Researcher: What surface does this minibinder cover on its target, the abasic site processing protein from Flavobacteriia?

The target sequence is: MCFHFQQTKSIAEIQQRFQVVGEGNGGIFNGFQHPQTPVITNLSPQRLQNFSWGIIPHWSRDHKIRKYTLNAKLETINEKPSFRTAKRCLVLADGFFEWQWLDAKGKQKQKYLITNTAQEVFAFAGLWDEWVDQQSGELFYTYAIVTTEAQGIMREIHNTKLRMPFVLKPDEEKEWLQGGNVSPFTNFLAQPVQ

The starting design, 87 residues long, is: GEDDEEEGEEEEELEERYEEFEGILMFIMERLEPLYDILMRLRRIYARLKAKGASKKAKKIVKKMIKIVEAMMKVLTEMQNAIFELI

Structure prediction before any mutation:
């Protein structure tokens, strides 16, 4: 499961890489804080926007589910009420964080920064929805990161559940947005960090 | 720093606890989603009745139906949130 990632590249780099205009927040993101982070949606593919991490399904009465909707397993998206009617987006990042268990009980762990060997700024496959707060009438735009079975070095790093975020290949980003089936990027670089 | 490390450790345990209740959560959500669709349909019907100048009785019946659906969704959401408090 992916709960921590970063986007630290300049807006100019993002705009050039993805051919978009707009603003995007930078920083190191903890999903349990539901930060607003840069996304590109299927409905506005030339626009950079900030959406909040932790999808709130449009049918939800409140927002309390979002602690549990940071990630969507690719294998079950079409079955889960939280995800099956969500729309597609790109979630922009330059790295993500995972902890490797060094013993069976997880008392000793090694944190890694995982980066894409082919792209400095890359996109997670994402899902998004629009939710209206019934009390205030305010609109919320929220997203989940798609996850898949760990491959390559991620099998060694995410050694508890064997999952990884679905990182899109550059030439398949548009296909993802249009509803197509794509395969994850797998050639990651992992650097131990404190 | 320290807050990030503590949150990382809790994340793995959270998924395991969620999985224990996933069957019940799915049962709840499978009902909430279509109830929302019914709610939206009833609200559109009510809006049309108001625009047409429909009878006070007709508008009151539809408004009662809306309140019933809202109460059903509220009860299901309360059970969902009780599970979230437990895990």
């Amino acid at each position: 499961m992916c709960f921590h990632f970063q986007q630290t590249k300049s807006i100019a780099e993002i705009q050039q890489r993805f051919q978009v205009v707009g603003e995007g927040n930078g920083g190191i993101f903890n999903g349990f804080q539901h930060p607003q982070t840069p996304v590109i949606t299927n409905l506005s593919p030339q626009r950079l926007q900030n959406f909040s991490w932790g999808i709130i399904p449009h049918w939800s009465r409140d927002h309390k589910i979002r602690k549990y909707t940071l990630n969507a397993k690719l294998e079950t998206i079409n079955e889960k009420p939280s995800f099956r009617t969500a729309k597609r987006c790109l979630v922009l990042a330059d790295g993500f964080f995972e902890w490797q268990w060094l013993d069976a009980k997880g008392k000793q762990k090694q944190k890694y920064l995982i980066t894409n060997t082919a792209q400095e700024v890359f996109a997670f496959a994402g899902l998004w929805d629009e939710w209206v707060d019934q009390q205030s009438g305010e609109l919320f735009y929220t997203y989940a990161i798609v996850t898949t079975e760990a491959q390559g070095i991620m099998r060694e790093i995410h050694n508890t559940k064997l999952r990884m975020p679905f990182v899109l290949k550059p030439d398949e980003e548009k296909e993802w947005l249009q509803g197509g089936n794509v395969s994850p990027f797998t050639n990651f670089l992992a650097q131990p960090v404190q | 720093g320290e807050d990030d490390e503590e949150e990382g450790e809790e994340e793995e345990e959270l998924e395991e606890r969620y999985e224990e209740f996933e069957g019940i959560l799915m049962f709840i959500m499978e009902r909430l989603e279509p109830l929302y669709d019914i709610l939206m349909r009833l609200r559109r019907i009510y809006a049309r009745l108001k625009a047409k100048g429909a009878s006070k009785k007709a508008k009151k019946i539809v408004k009662k139906m809306i309140k019933i659906v809202e109460a059903m969704m509220k009860v299901l959401t309360e059970m969902q949130n009780a599970i979230f408090e437990l895990i």

Modeller: It covers a hydrophobic patch formed by target W59, I65, Y68 and P81, bordered by the positive R61, K80 and R84. Two binder helices share this patch, and the first extends to target F3, F32 and W101. All structures and binding effects here come from computation rather than measurement.

Researcher: What does T77E do to the binder?

Modeller: Predicted binding is greatly reduced. Binder T77, in the second helix, rests against target R61. Glutamate keeps that contact and adds a salt bridge, but also puts negative charge near target D62, while binder K74 loses contact with R61. Repulsion may outweigh the new attraction. The starting sequence remains the working design.

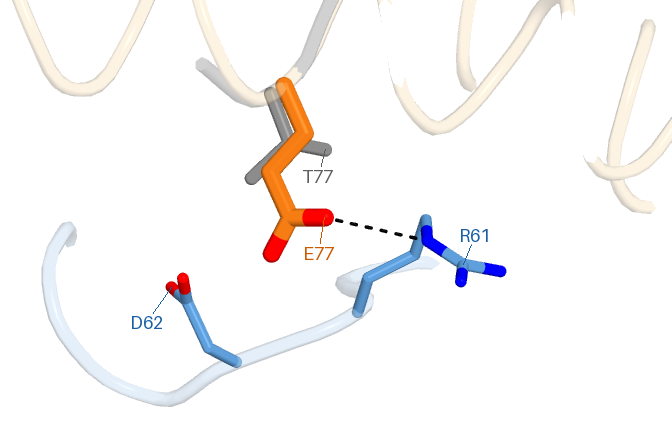
T77E beside target R61 and D62, with the old side chain gray, the new one orange and target residues blue. In every panel, a dashed line is a polar contact in that particular model; only those that persist from model to model count as bonds in the text.

Researcher: And E70D, on the same helix?

Modeller: Predicted binding is improved. Glutamate only grazes target R61, whereas the shorter aspartate forms a salt bridge with it. The charge is the same, so better placement is the likely benefit. Although binder E7 loses its hydrogen bond to target N30, this candidate becomes the working design.

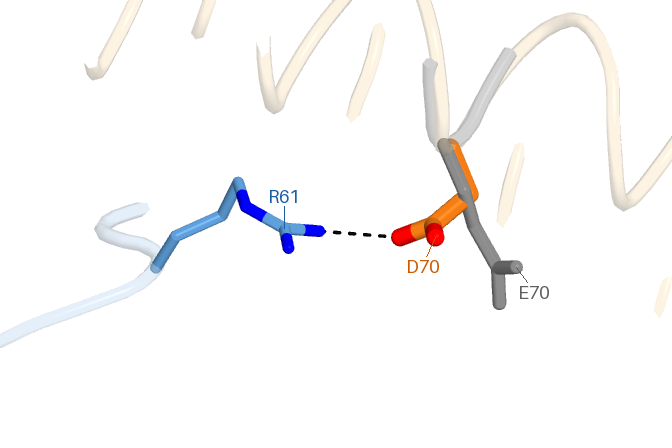
E70D beside target R61.

Researcher: How does E5D+Y36F fare?

Modeller: Predicted binding is essentially unchanged. Early in the first helix, binder E5 lies against target K109 and makes a backbone hydrogen bond to it; aspartate only brushes target K109 and W99. Phenylalanine at binder position 36 keeps tyrosine's contacts with target H58 and W59, suggesting that the ring suffices there. Neither change is kept.

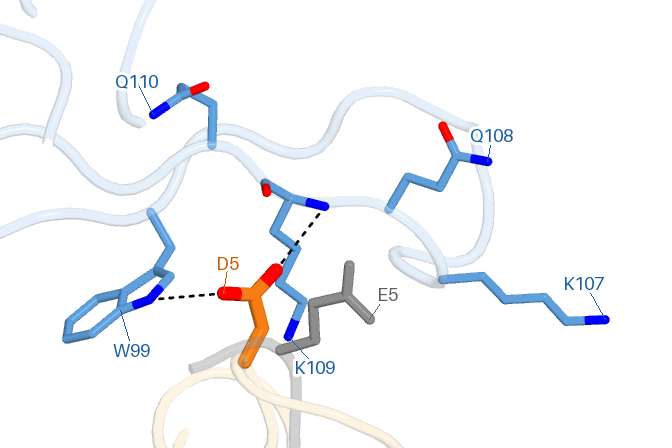
E5D with target W99, K107, Q108, K109 and Q110.

Researcher: What about M26N+F84R?

Modeller: This candidate is expected to be a much weaker binder. Binder M26 sits against target K80 and P81, which the shorter, polar asparagine hardly reaches. Binder F84, in the second helix, covers target K64, I65 and Y68; arginine loses K64 and brings charge to a largely hydrophobic spot. Both changes plausibly sacrifice nonpolar contact, but their effects cannot be separated. The working design stands.

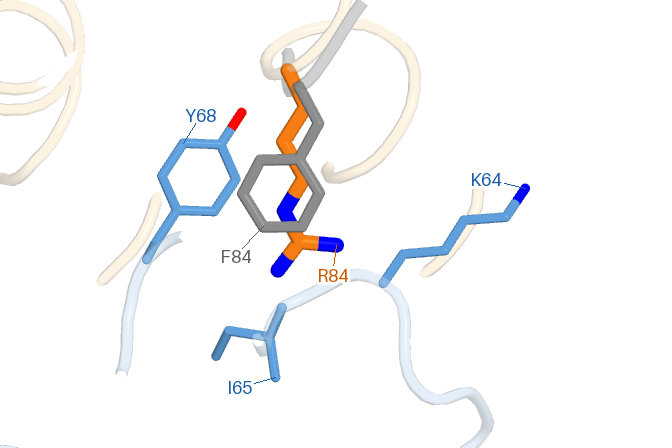
F84R with target K64, I65 and Y68.

Researcher: What happens with L14I?

Modeller: Predicted binding stays about level. Leucine and isoleucine both meet target F32, K67 and Y68 from the first helix, so this spot seems to accept either hydrophobic shape. The working design keeps leucine.

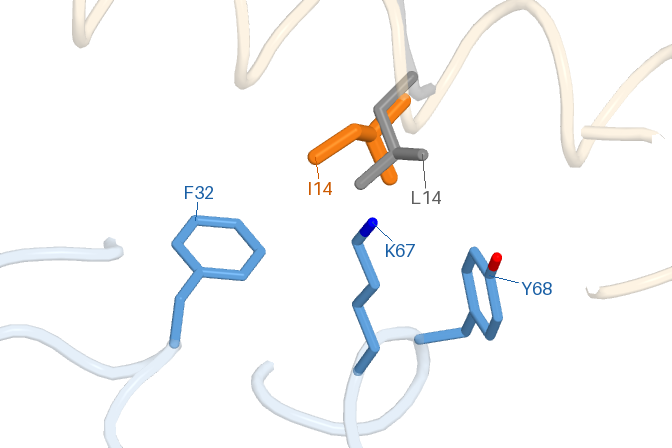
L14I with target F32, K67 and Y68.

Researcher: And E33D?

Modeller: Predicted binding is weaker. Aspartate preserves this first-helix position's contact with target W59 and its salt bridge to target R84, so the local contacts do not explain the result. Farther away, binder D4 loses target W99 and K111, and binder E5 no longer rests against target K109. The shorter side chain might subtly reposition the helix. The change is dropped.

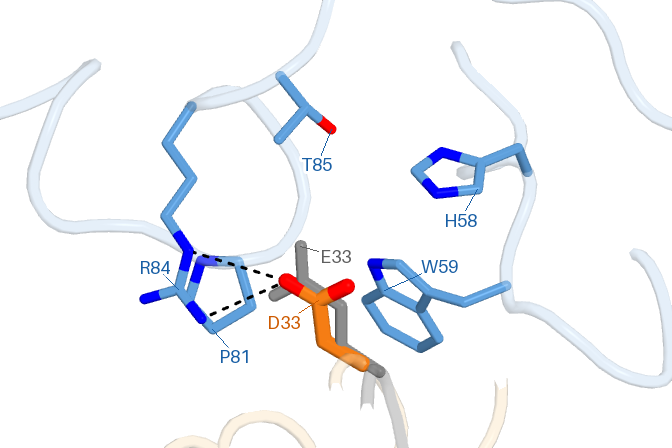
E33D with target H58, W59, P81, R84 and T85.

Researcher: How does E22D compare with the working design?

Modeller: Predicted binding is about the same. Either acid forms a salt bridge from the first helix to target K80, perhaps because the flexible lysine accommodates both lengths. Binder E22 stays.

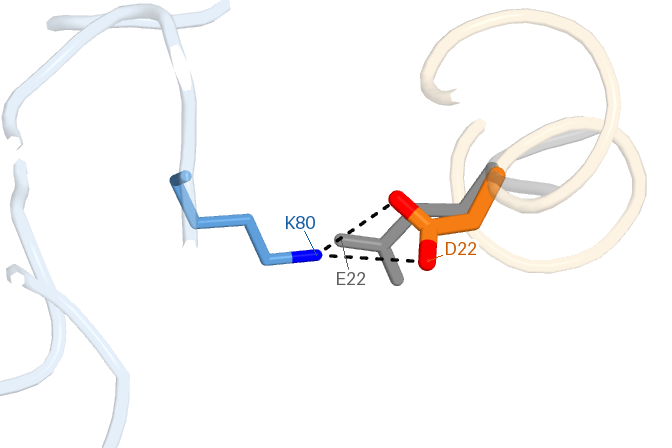
E22D beside target K80.

Researcher: What does E5K+F84W give?

Modeller: Predicted binding is far weaker. Lysine at binder position 5 gives up the contacts with target K109, a like charge, and finds no stable partner. Tryptophan at binder position 84 still meets target K64, I65 and Y68, but binder M29 loses I65, possibly because the larger ring disturbs the shared patch. Either change could be responsible, and both are discarded.

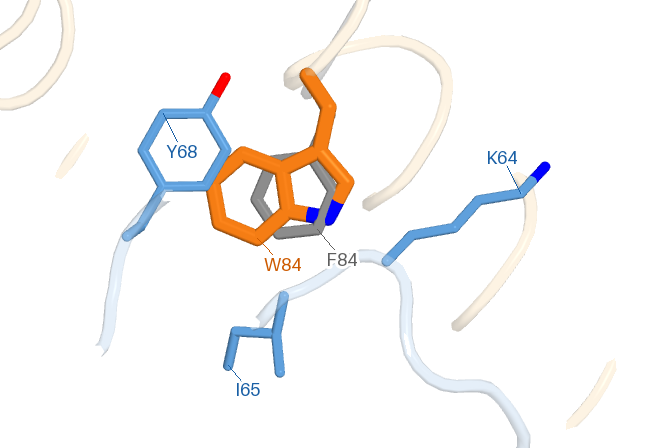
F84W with target K64, I65 and Y68.

Researcher: What about E7G?

Modeller: There is little difference in predicted binding. In the working design, binder E7 hydrogen-bonds to target H4; glycine loses that bond and only skims target W99 and K109. Binder D4 and E5 also lose interactions, while binder E16 gains a salt bridge to target K161, which may compensate. The change is not carried forward.

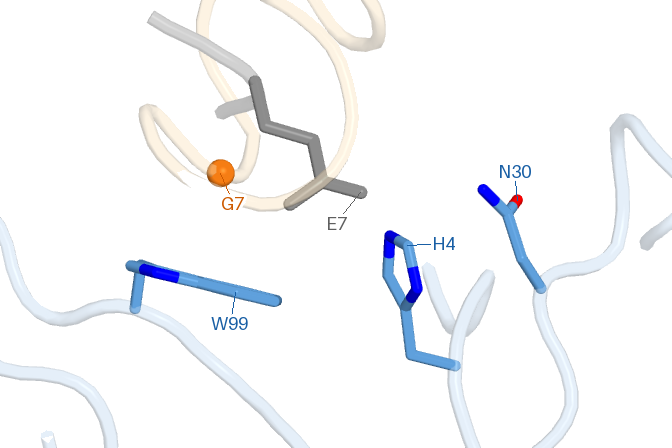
E7G with target H4, N30 and W99.

Researcher: And M73E+F84L, both in the second helix?

Modeller: Predicted binding is reduced. Binder position 73 trades methionine's close contact with target R61 for a salt bridge. Leucine at binder position 84 keeps target K64, I65 and Y68 and adds a backbone hydrogen bond to Y68, but binder M29 again loses I65. The new polar interactions may not repay a poorer nonpolar fit, though neither change is isolated. The working design keeps M73 and F84.

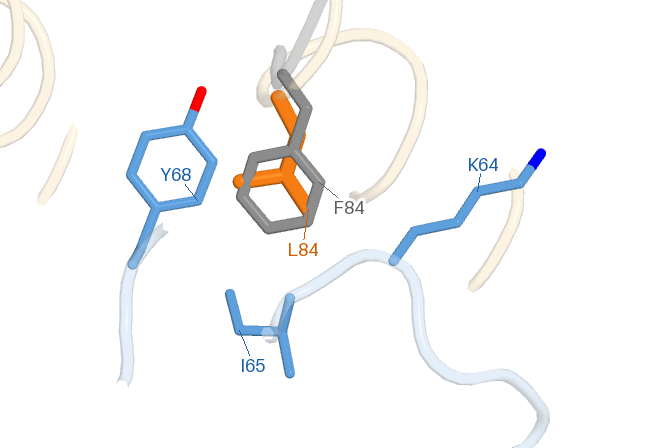
F84L with target K64, I65 and Y68.

Researcher: How does E7L+Y18R turn out?

Modeller: It is expected to be a weaker binder. Binder E7's hydrogen bond to target H4 and binder Y18's contact with target Y68 both disappear, and neither replacement holds a lasting contact. The binder also shifts on the target. Since glycine is tolerated at position 7, losing the ring at 18 is the likelier cause, although leucine could contribute. Neither change is adopted.

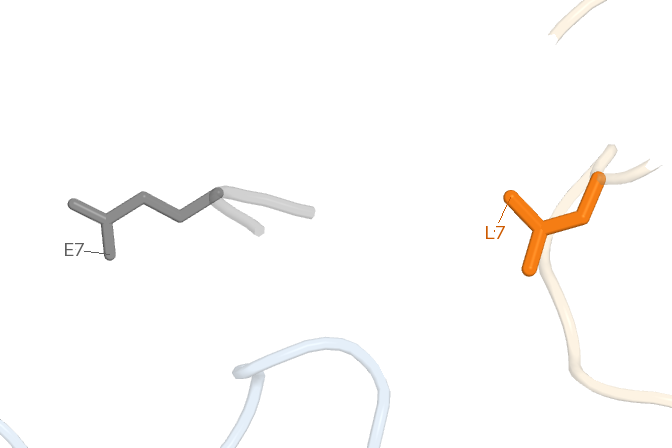
E7L with the old binder overlaid on the new pose and no target residue near enough to be drawn.

Researcher: What about E19N+D70A?

Modeller: The pair reduces predicted binding. Binder E19 has only marginal contact with target K73 and K161, and asparagine has none that persists. Alanine at binder position 70 removes the salt bridge to target R61. That probably matters more, given the result for E70D alone. The working design retains E19 and D70.

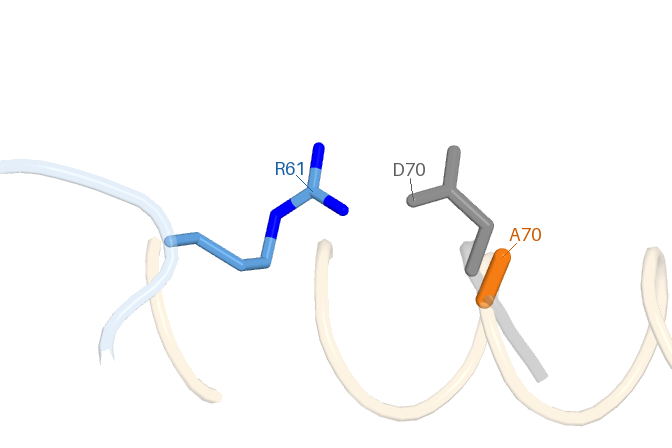
D70A beside target R61.

Researcher: What is the effect of Y18F+E33L?

Modeller: Predicted binding is weaker. Phenylalanine at binder position 18 still meets target Y68. Leucine at binder position 33 stays against target W59 but cannot form the salt bridge to target R84. That missing charge pair is a plausible cause, though the changes come together, and E33D suggests that charge alone is not enough. Both are left out.

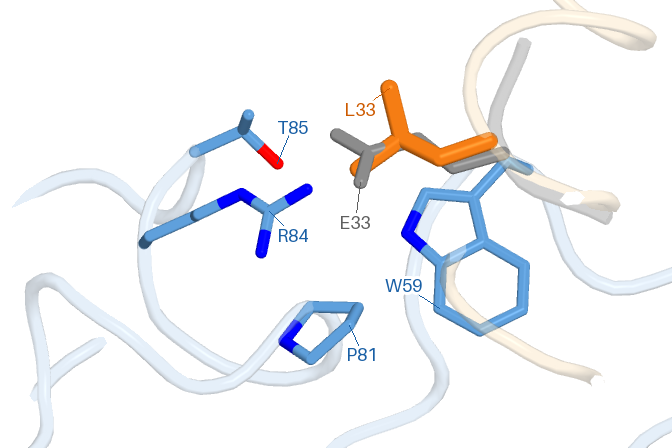
E33L with target W59, P81, R84 and T85.

Researcher: And E11F?

Modeller: Predicted binding is effectively unchanged. Binder E11 lies against target F3 and F32 and hydrogen-bonds to target H4. Phenylalanine keeps both aromatic neighbours and adds target L70, but loses the hydrogen bond, while binder E12 and L14 lose target W101 and F32, respectively. Gains and losses may cancel, and E11 stays.

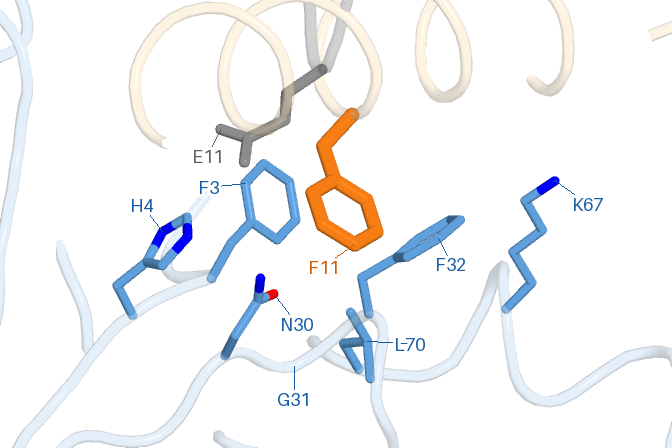
E11F with target F3, H4, N30, G31, F32, K67 and L70.

Researcher: How does G8Q+M29F fare?

Modeller: This candidate is expected to be a stronger binder. Binder G8 scarcely reaches target K109, whereas glutamine lies along target W99 and K109 and hydrogen-bonds to the lysine. Glutamine also generally suits a helix better than glycine. Phenylalanine at binder position 29 keeps methionine's contacts with target W59, I65 and P81, and may fill that hydrophobic patch more fully. Neither change can be credited alone, and both enter the working design.

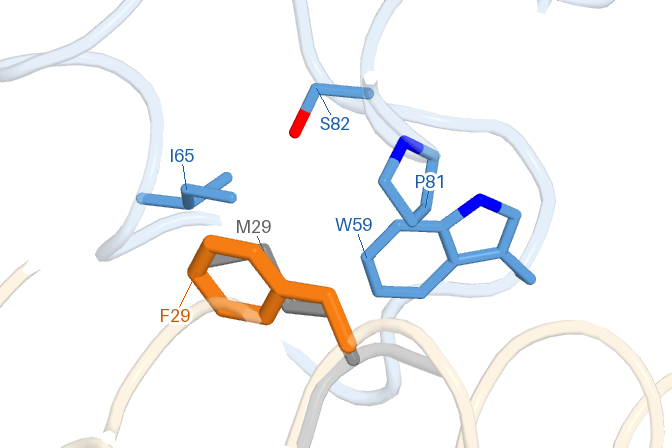
M29F with target W59, I65, P81 and S82.

Researcher: Which design is best overall?

Modeller: The one carrying G8Q+M29F+E70D. Its predicted binding is stronger than the starting design's, and its interface is modelled with confidence.

Its sequence is: GEDDEEEQEEEEELEERYEEFEGILMFIFERLEPLYDILMRLRRIYARLKAKGASKKAKKIVKKMIKIVDAMMKVLTEMQNAIFELI

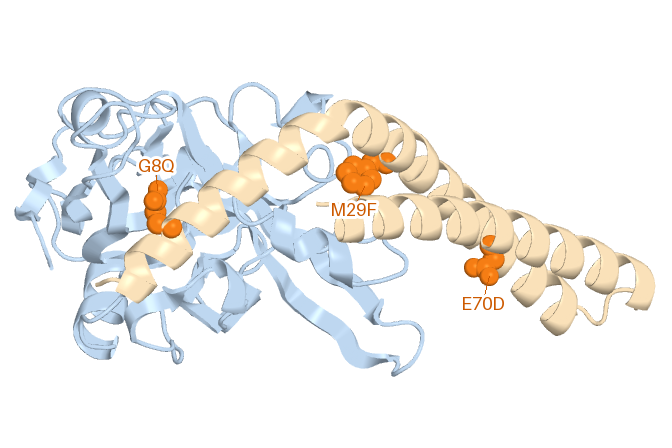
The whole final complex, with the target pale blue, the binder pale orange and the side chains from G8Q+M29F+E70D as orange spheres.

Researcher: What does this target want from a binder?

Modeller: The predictions favor hydrophobic side chains over the central patch: binder F29, L32 and an aromatic ring at 36 around target W59, with binder Y18 and F84 against target Y68 and binder M26 alongside. Around these, they favor well-placed acids: binder D70 for target R61, binder E30 and E33 for target R84, and either acid at binder position 22 for target K80. Binder Q8, favored together with F29, adds contact with target W99 and K109. Binder positions 7, 11 and 14 show some latitude.

The predictions disfavor glutamate at binder position 77, near target D62, and shortening binder E33. Predicted binding also falls in every candidate that replaces binder F84 or removes the charge at 33 or 70, though always alongside another change. An extra salt bridge is therefore not enough by itself: the predictions favor acids of suitable length that stay clear of like charges and leave the hydrophobic contacts intact.